Engineer: The target is an ANTAR domain-containing protein from Alphaproteobacteria, possibly just one domain of it.

Target: MHDRLTEARGVLADSTLHLESLVILAARVVVGQTDDARECGDALEVLRLLDRRPLHVIAAAAFPKGGAA

Starting antibody Fv: VH: QVQLLESGGKLVKPGGSLRLSCAASGFTFSDYYMIWIRQAPGKGLEWISYINWDGSRKIYADSLMGRFTISRDNAKNSLYLQMNSLRTEDTAVYYCARHAGPKLDPDDDRLGLDHWGQGTLVTVSS VL: DIVMTQSPLSLPVTPGEPASISCRSSQSLLFSGEYNLLEWYLQKPGQSPQLLIYLASNRASGVPDRFSGSGSGTDFTLKISRVEAEDAGVYYCMQDYKAPSTFGGGTKVEIK

This is the structural model for those sequences.
Amino acid sequence: MHDRLTEARGVLADSTLHLESLVILAARVVVGQTDDARECGDALEVLRLLDRRPLHVIAAAAFPKGGAA
Amino acid sequence: QVQLLESGGKLVKPGGSLRLSCAASGFTFSDYYMIWIRQAPGKGLEWISYINWDGSRKIYADSLMGRFTISRDNAKNSLYLQMNSLRTEDTAVYYCARHAGPKLDPDDDRLGLDHWGQGTLVTVSS
Amino acid sequence: DIVMTQSPLSLPVTPGEPASISCRSSQSLLFSGEYNLLEWYLQKPGQSPQLLIYLASNRASGVPDRFSGSGSGTDFTLKISRVEAEDAGVYYCMQDYKAPSTFGGGTKVEIK
């Protein structure tokens, strides 16, 4: 049985060895599987920085009723 | 529609320098990672350089030995490759390509070099 | 660097028959038990390469369903169920697991 969280943490720890697409996938795994709120927050920040869009745009896409100008 | 157009390829002497350009249109250029790939006559594809959307991260194939520099100008929708200390083995068609990531939608896992330019020929010869 | 090895080097095919191309990587391309960071490209004669398959098995937009990718880890296969004349060209695999990305040496598909 593979530990997906441990593998994802490994990619993030050596992120300079990977293209940003794999780093994004690893950050998604951490967000979905960690019980550590600090680690989850750090992974969400990685997603925000690599996705190039601010969190309000990401949140609006997840919750389509959101956002006034 | 997405278009990428390389230019600047020409005949240069060994030891010379040359700058290639790639003009992008039909998409938001600043959202995409960009890659240079080359193909020597009659040979296969060689990935040579990568730049992320704001230019803060650049990666080069070891075979370049520090002689090439990738850059981008998002205001001009343009990608560049500065080639220095050119050698005969650098003779190739040079392609620019767009990488499909990143995506906002976590269900959109599209990856890969989804659009390529037509290429520009660089010939390094005495 | 991850070395990508393709076979065969050349593949002559009769139209309407199947074709199969192998790609092997020097290390696993599997991430999270789910994502194989491998792509397939076709370069038709006189053209730029085009993306056929991403994540080992997903067809890119506009790619006919006669193309299929399979495999995991270090061993990957591209299959064409019934080759057409327009499928002639050189097929390349590429890994996106580790920078720098690397291509296989190519498989030339020729129509007999």

Numbering is sequential along each chain. How does the binder sit?

Analyst: Every structure and outcome here is computed, so treat each as plausible but unmeasured. The light-chain CDR1 lies against the target's helices around Val11 and Leu25, while its CDR3 meets the loop at target His18. The heavy-chain CDR2 surrounds target Glu20 and reaches target Arg52, and its CDR3 lies near target Ile24 and Arg28.

Engineer: We begin with heavy-chain p.Tyr33Phe and p.Tyr50Glu. Both tyrosines pack on target Glu20; Tyr50 also hydrogen-bonds to it and touches target Leu19. Is the variant tighter or looser?

Analyst: Predicted looser, with no reliable pose, so the starting design remains the running best. Replacing a hydrogen-bond donor with an acid beside target Glu20 could cause repulsion, though either mutation may contribute.

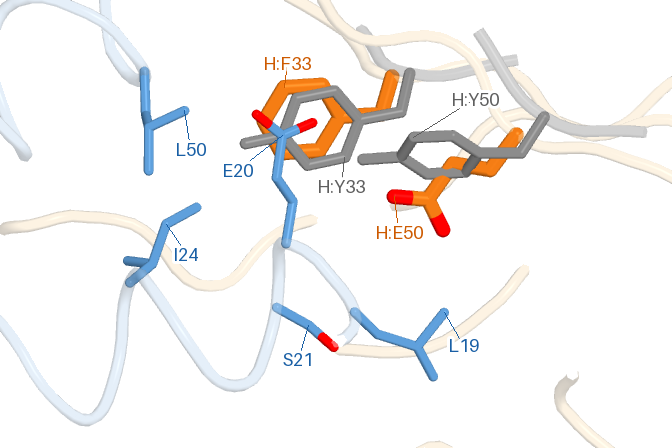
Heavy-chain p.Tyr33Phe and p.Tyr50Glu near target Leu19 and Glu20, with old side chains gray, new ones orange and target residues blue. Each close-up shows one of several predicted models, with close polar atoms joined by dashes; the discussion ignores those that don't recur across predictions.

Engineer: Heavy-chain Asp105, in CDR3, has no stable contact. Which way does p.Asp105Phe shift affinity?

Analyst: Upward, in the prediction, and it becomes the running best. Phe105 packs on target Leu25 and Arg28, and its backbone hydrogen-bonds to target Arg53. Burying a ring where an acid sat idle probably outweighs losing the salt bridge between light-chain Glu34 and target Arg4.

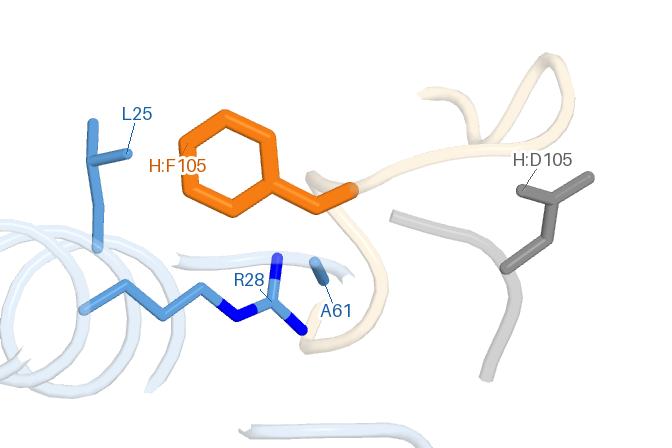
Heavy-chain p.Asp105Phe near target Leu25 and Arg28, with the old binder overlaid on the new pose.

Engineer: Next door, heavy-chain Leu104 now packs on target Ser21 and Leu25. Is p.Leu104Thr a gain, a loss or neutral?

Analyst: Neutral for predicted binding, so it isn't adopted. Thr104 makes no lasting contact, suggesting the leucine's packing is worth little.

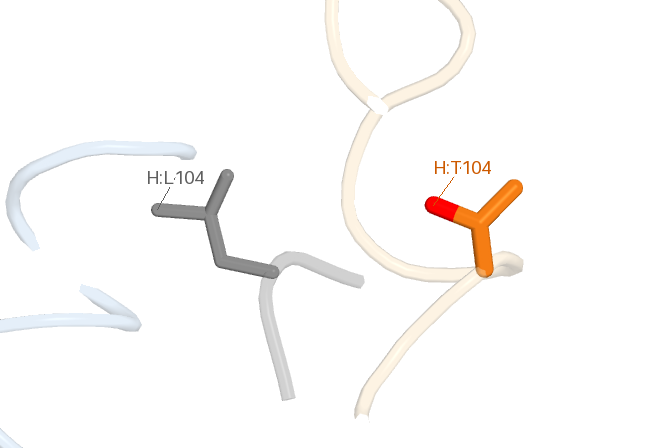
Heavy-chain p.Leu104Thr, with the old binder overlaid on the new pose and no target residue close enough to draw.

Engineer: Heavy-chain Ile59 grazes target His18 and Leu19, and light-chain Asp96 grazes that leucine too. Would p.Ile59Phe with p.Asp96Ser hurt the grip?

Analyst: Yes, modelled binding weakens greatly. Phe59 packs on target Thr16 and Ser96 stays marginal. Heavy-chain Arg57 loses its hydrogen bond to target Thr16, and heavy-chain Phe105 leaves target Arg28. The ring may crowd Arg57, but the serine could share the blame.

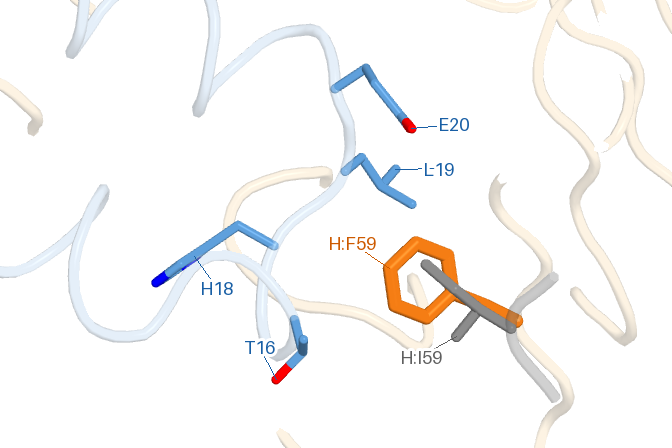
Heavy-chain p.Ile59Phe near target Thr16, His18 and Leu19.

Engineer: Consider heavy-chain p.Tyr50Leu with light-chain p.Phe31Val. Tyr50 holds target Leu19 and Glu20; Phe31 packs on target Glu7, Ala8, Val11, Leu22, Leu25, Ala26 and Val29. Would dropping this pair mean missing a better binder?

Analyst: No, drop it; predicted binding falls sharply and no convincing pose emerges. Leucine cannot donate the hydrogen bond, and valine is probably too small for that hydrophobic patch. Their effects can't be separated.

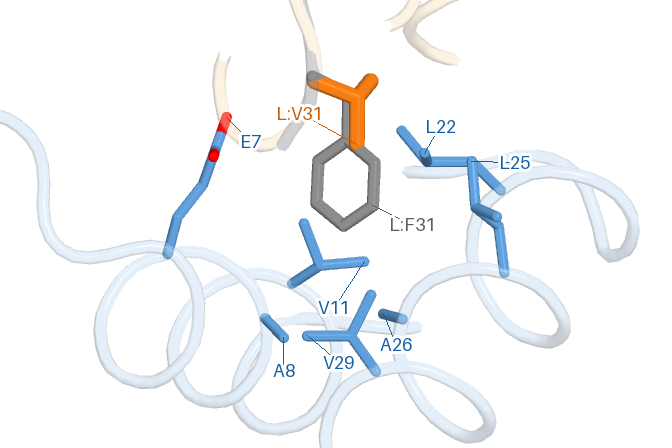
Light-chain p.Phe31Val, overlaid on the earlier pose, near target Val11, Leu22 and Leu25.

Engineer: Heavy-chain Trp53, in CDR2, packs on target Arg52. Verdict on p.Trp53Arg?

Analyst: Predicted detrimental. The new arginine hydrogen-bonds to the backbone of target Leu50 and Asp51, but brings positive charge close to target Arg52. Heavy-chain Arg57 also loses its salt bridge to target Glu20. A neutral ring probably suits this spot better.

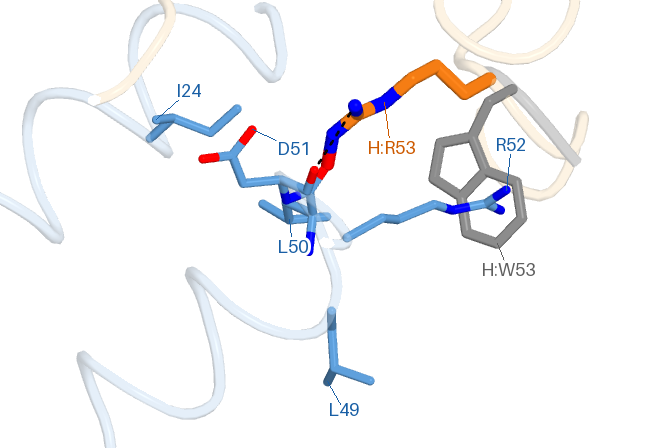
Heavy-chain p.Trp53Arg near target Leu50, Asp51 and Arg52.

Engineer: And heavy-chain p.Trp53Glu, replacing that same ring on target Arg52: tighter or looser than the running best?

Analyst: Looser, by the model. The glutamate still packs on target Arg52 but sits near the like-charged target Glu20, which heavy-chain Tyr50 releases. With both charges nearby on the target, either sign may meet repulsion, and neither replaces the tryptophan's broad face.

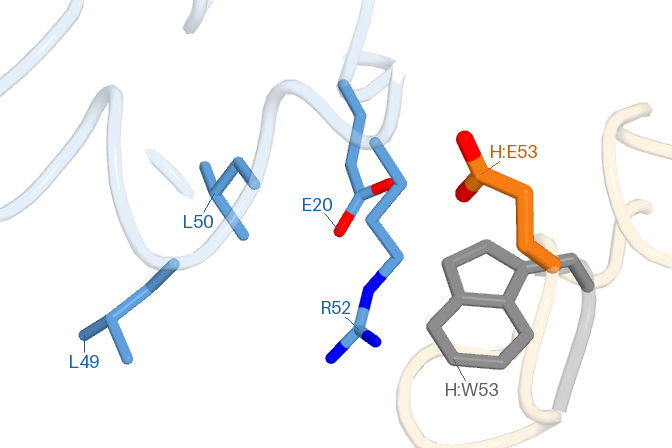
Heavy-chain p.Trp53Glu near target Glu20 and Arg52.

Engineer: Light-chain Ser32 hydrogen-bonds through its backbone to target Glu7. Where does p.Ser32Phe send affinity?

Analyst: Steeply downward, as computed. Phe32 packs widely, including on target Arg4, Ala8, Leu25 and Val29, and light-chain Glu34 regains its salt bridge. But heavy-chain Tyr50 loses target Glu20, and heavy-chain Arg57 loses its bond to target Thr16. The bulky ring may shift the whole binder, trading away more valuable contacts.

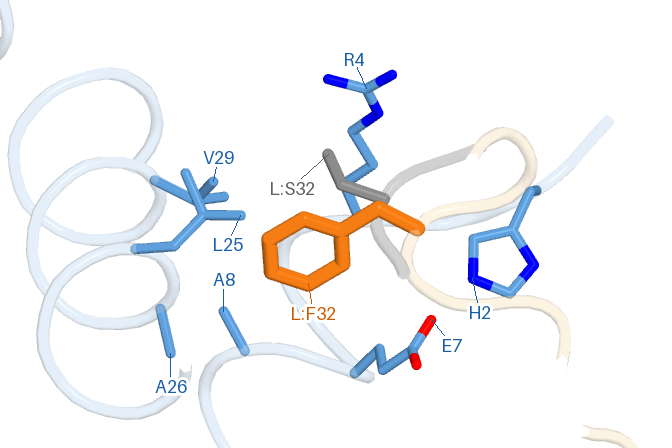
Light-chain p.Ser32Phe near target Arg4, Glu7, Leu25 and Val29.

Engineer: How would you label light-chain p.Phe31Lys with p.Asp96Val? Phe31 covers the patch around target Val11 and Leu22, while Asp96 only brushes target Leu19.

Analyst: A large predicted loss, with no dependable pose. Burying lysine's charge in that patch is likely costly, although the valine's part is unknown.

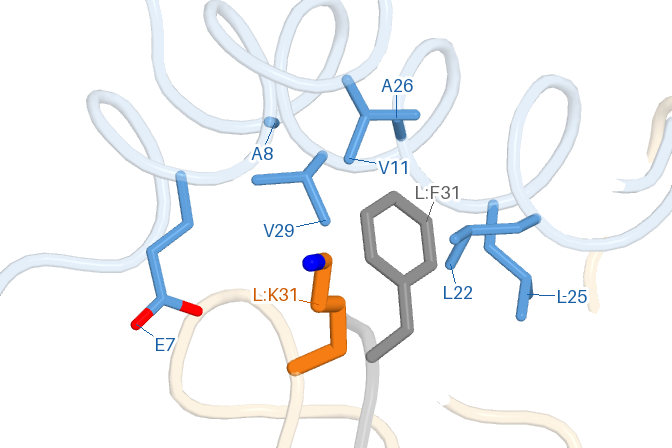
Light-chain p.Phe31Lys near target Val11, Leu22 and Leu25.

Engineer: Heavy-chain Arg110 has no regular contact, and light-chain Ser32 has its backbone bond to target Glu7. Would p.Arg110Lys with p.Ser32Thr weaken the grip?

Analyst: No, it is expected to improve it, and both join the running best. Thr32 keeps the bond and packs on target Arg4 and Glu7, and the light-chain Glu34 salt bridge to target Arg4 returns. Heavy-chain Arg57 lets go of target Ser15, and light-chain Phe31 of target Val29. Threonine's extra methyl may add packing without much bulk. Lys110 makes no stable contact, but an indirect contribution remains possible.

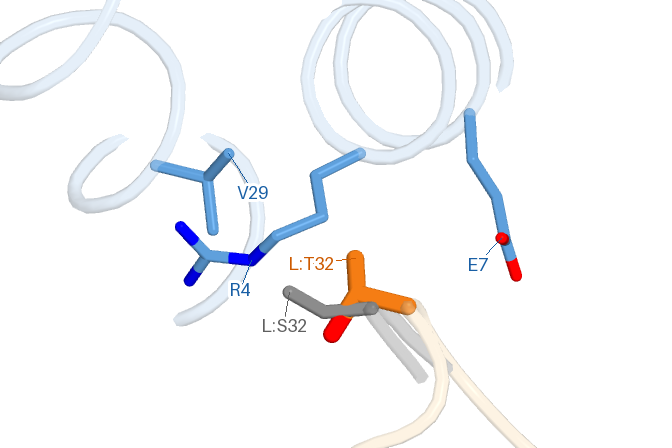
Light-chain p.Ser32Thr near target Arg4, Glu7 and Val29.

Engineer: In the running best, heavy-chain Lys103 has no firm contact and Leu104 just skims target Arg53. Would skipping p.Lys103Gly with p.Leu104Thr mean missing something?

Analyst: Yes, keep both; predicted binding improves, making this the running best. Gly103 forms backbone-to-backbone hydrogen bonds with target Arg52 and Arg53, while Thr104 stays peripheral. Heavy-chain Phe105 gains packing on target Arg53 and Pro54, and heavy-chain Asp31 packs on target Arg52 as heavy-chain Ser30 loses its bond there. Glycine's flexibility and lack of charge may let the loops meet. The threonine was neutral alone, but in an earlier design, so credit stays with the pair.

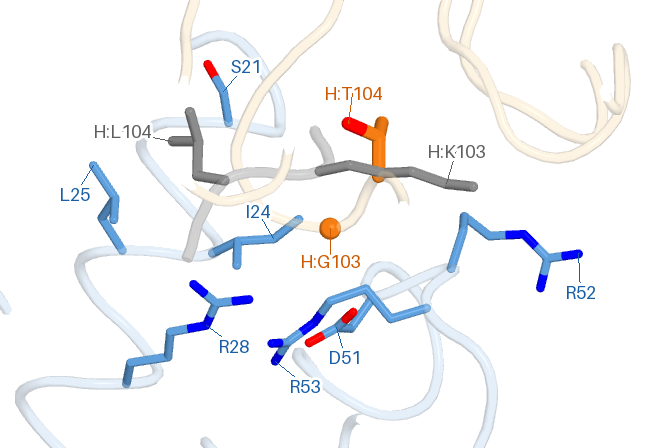
Heavy-chain p.Lys103Gly and p.Leu104Thr near target Asp51, Arg52 and Arg53.

Engineer: Heavy-chain Pro102 packs on target Ser21, Ile24 and Leu25; light-chain Lys98 lightly touches target Leu17 and His18. Your verdict on p.Pro102Leu with p.Lys98Tyr?

Analyst: Detrimental, the model says. Tyr98 packs on target His18, but Leu102 loses target Leu25. Proline's rigidity may help shape CDR3, though neither mutation is isolated.

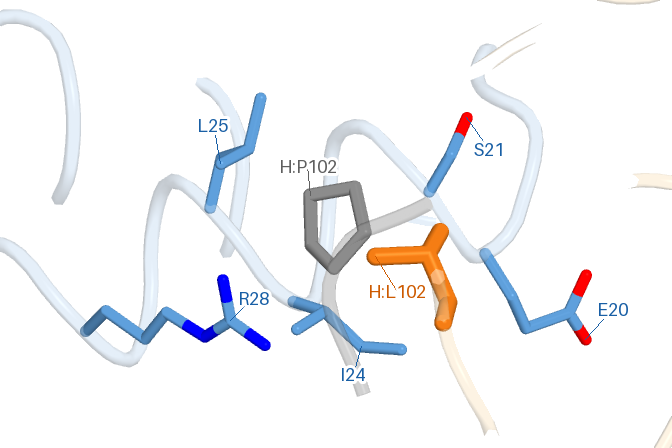
Heavy-chain p.Pro102Leu near target Ser21, Ile24 and Leu25.

Engineer: Take heavy-chain p.Tyr50His with light-chain p.Tyr97Leu. Tyr50 touches target Leu19 and bonds to target Glu20's side chain and backbone. Tyr97 packs on target His18 and Leu22, with a backbone bond to the histidine. Tighter or looser?

Analyst: Much looser, as modelled. His50 retains only target Leu19, and Leu97 only the backbone bond. Heavy-chain Tyr33 and Asn52 pick up hydrogen bonds to target Glu20, evidently without compensating. Both replacements probably lack tyrosine's reach.

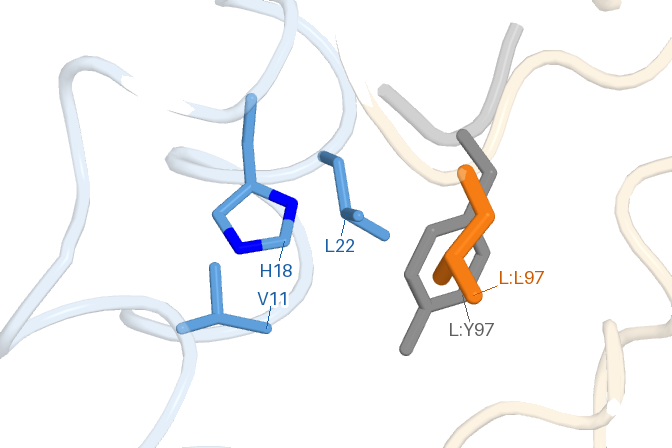
Light-chain p.Tyr97Leu near target Val11, His18 and Leu22.

Engineer: Heavy-chain Trp53 packs on target Arg52 and now bonds to target Leu49's backbone; heavy-chain Gly103 pairs with the backbone of target Arg52 and Arg53. Which direction for p.Trp53Lys with p.Gly103Lys?

Analyst: Far downward in predicted affinity. Lys53 bonds to the backbone of target Leu50 and Asp51 and still touches target Arg52, but Lys103 bonds only to target Arg53. Heavy-chain Asp31 loses its salt bridge to target Arg52. Two added positive charges likely suit this arginine-rich loop poorly.

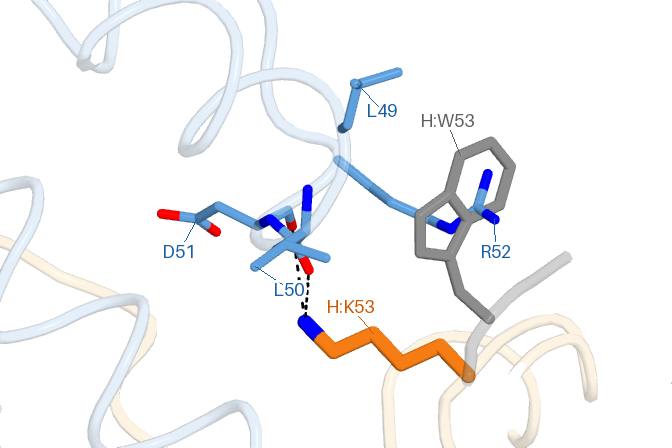
Heavy-chain p.Trp53Lys near target Leu50, Asp51 and Arg52.

Engineer: Heavy-chain Arg57 bonds to the backbone of target Thr16 and His18 and forms a salt bridge with target Glu20. Light-chain Gly33 grazes target Glu7. Gain, loss or neutral for p.Arg57Ile with p.Gly33Pro?

Analyst: A large loss is predicted. Ile57 scarcely reaches target Glu20, Pro33 makes no lasting contact, and heavy-chain Tyr50 releases target Glu20 too. Isoleucine offers neither the charge nor the donors, and proline may strain light-chain CDR1.

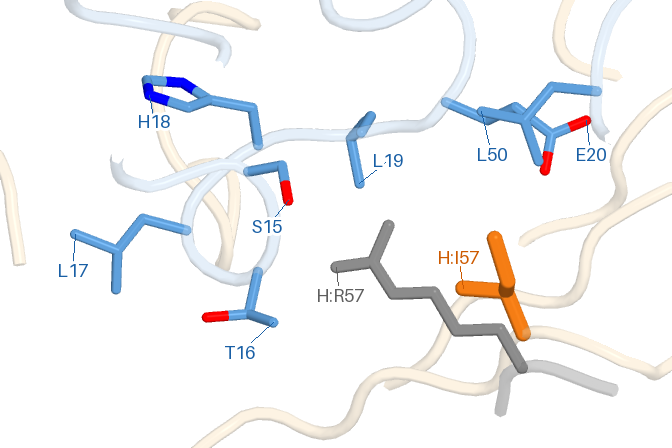
Heavy-chain p.Arg57Ile near target Thr16, His18 and Glu20.

Engineer: Would heavy-chain p.Arg57Ile alone hurt, given the arginine's hold on target Thr16, His18 and Glu20?

Analyst: Yes, computed binding weakens, though less severely. Those bonds vanish again, along with heavy-chain Tyr50's hold on target Glu20. So the arginine seems to matter in itself, and the proline probably added its own cost.

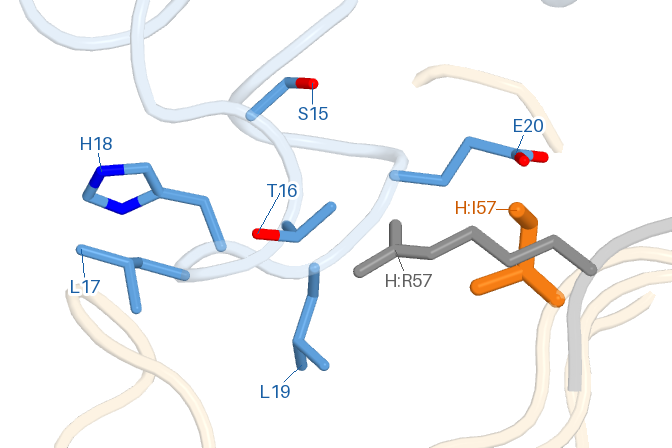
Heavy-chain p.Arg57Ile near target Ser15, Thr16, His18 and Glu20.

Engineer: Heavy-chain p.Trp53Glu with p.Arg57Tyr replaces the ring on target Arg52 and the arginine spanning target Thr16 to Glu20. Would I miss a better binder by leaving it out?

Analyst: No, predicted binding declines steeply. Glu53 forms a salt bridge with target Arg52, and Tyr57 bonds to the backbone of target Ser15 and His18. However, target Glu20 loses its positive partner and gains an acidic neighbour, which likely outweighs both.

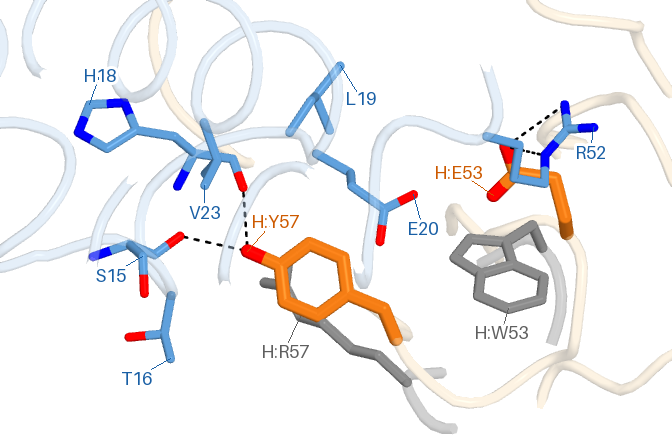
Heavy-chain p.Trp53Glu and p.Arg57Tyr near target Ser15, His18, Glu20 and Arg52.

Engineer: What's the verdict on heavy-chain p.Arg57Tyr with light-chain p.Thr32His? Arg57 has that same network, and Thr32 packs on target Arg4 and bonds to target Glu7.

Analyst: Expected to be detrimental. His32 keeps those contacts and adds target Val29 and Gln33. Tyr57 bonds to the backbone of target Ser15 and His18 and packs on target Glu20, but cannot form the salt bridge, and heavy-chain Tyr50 again loses that glutamate. This fits the other Arg57 replacements, though the histidine's share is unresolved.

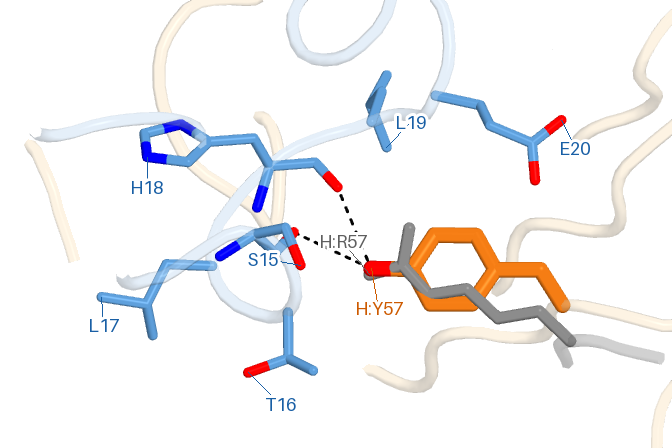
Heavy-chain p.Arg57Tyr near target Ser15, His18 and Glu20.

Engineer: Which design comes out ahead overall?

Analyst: The one carrying heavy-chain p.Lys103Gly, p.Leu104Thr, p.Asp105Phe and p.Arg110Lys with light-chain p.Ser32Thr. It is predicted to bind far better than the start, with a confidently modelled interface.

Final design: VH: QVQLLESGGKLVKPGGSLRLSCAASGFTFSDYYMIWIRQAPGKGLEWISYINWDGSRKIYADSLMGRFTISRDNAKNSLYLQMNSLRTEDTAVYYCARHAGPGTFPDDDKLGLDHWGQGTLVTVSS VL: DIVMTQSPLSLPVTPGEPASISCRSSQSLLFTGEYNLLEWYLQKPGQSPQLLIYLASNRASGVPDRFSGSGSGTDFTLKISRVEAEDAGVYYCMQDYKAPSTFGGGTKVEIK

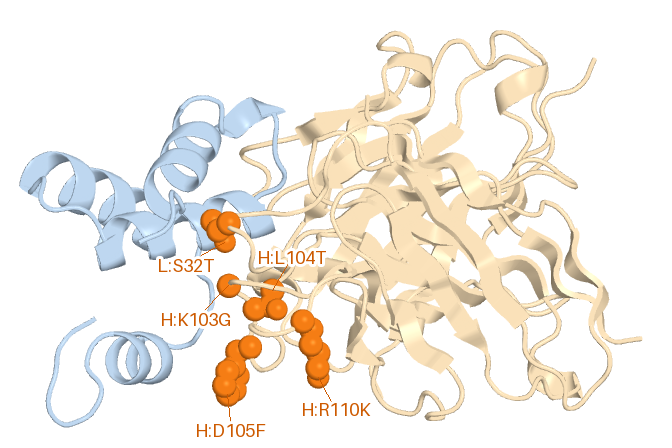
The whole final complex, target pale blue and binder pale orange, with side chains that differ from the start as orange spheres.

Engineer: So what does this target want from a binder?

Analyst: The predictions favor heavy-chain Arg57 and Tyr50 around target Glu20, supplying positive charge and far-reaching hydrogen-bond donors. They favor aromatic rings at light-chain Phe31, on the hydrophobic patch around target Val11 and Leu25, and light-chain Tyr97, by target His18. The evidence for those three aromatics comes only from paired mutations.

Along the target's Arg52 to Pro54 loop, they favor a neutral ring at heavy-chain Trp53 and a CDR3 combining Pro102, a flexible Gly103 and a hydrophobic Phe105. Light-chain position 32 seems to suit something small, such as threonine.

They disfavor charge at heavy-chain 53, acids beside target Glu20, small or charged residues at light-chain 31, and bulk at light-chain 32. Extra local contacts repeatedly fail to pay when the hold of heavy-chain Tyr50 or Arg57 on target Glu20 is lost.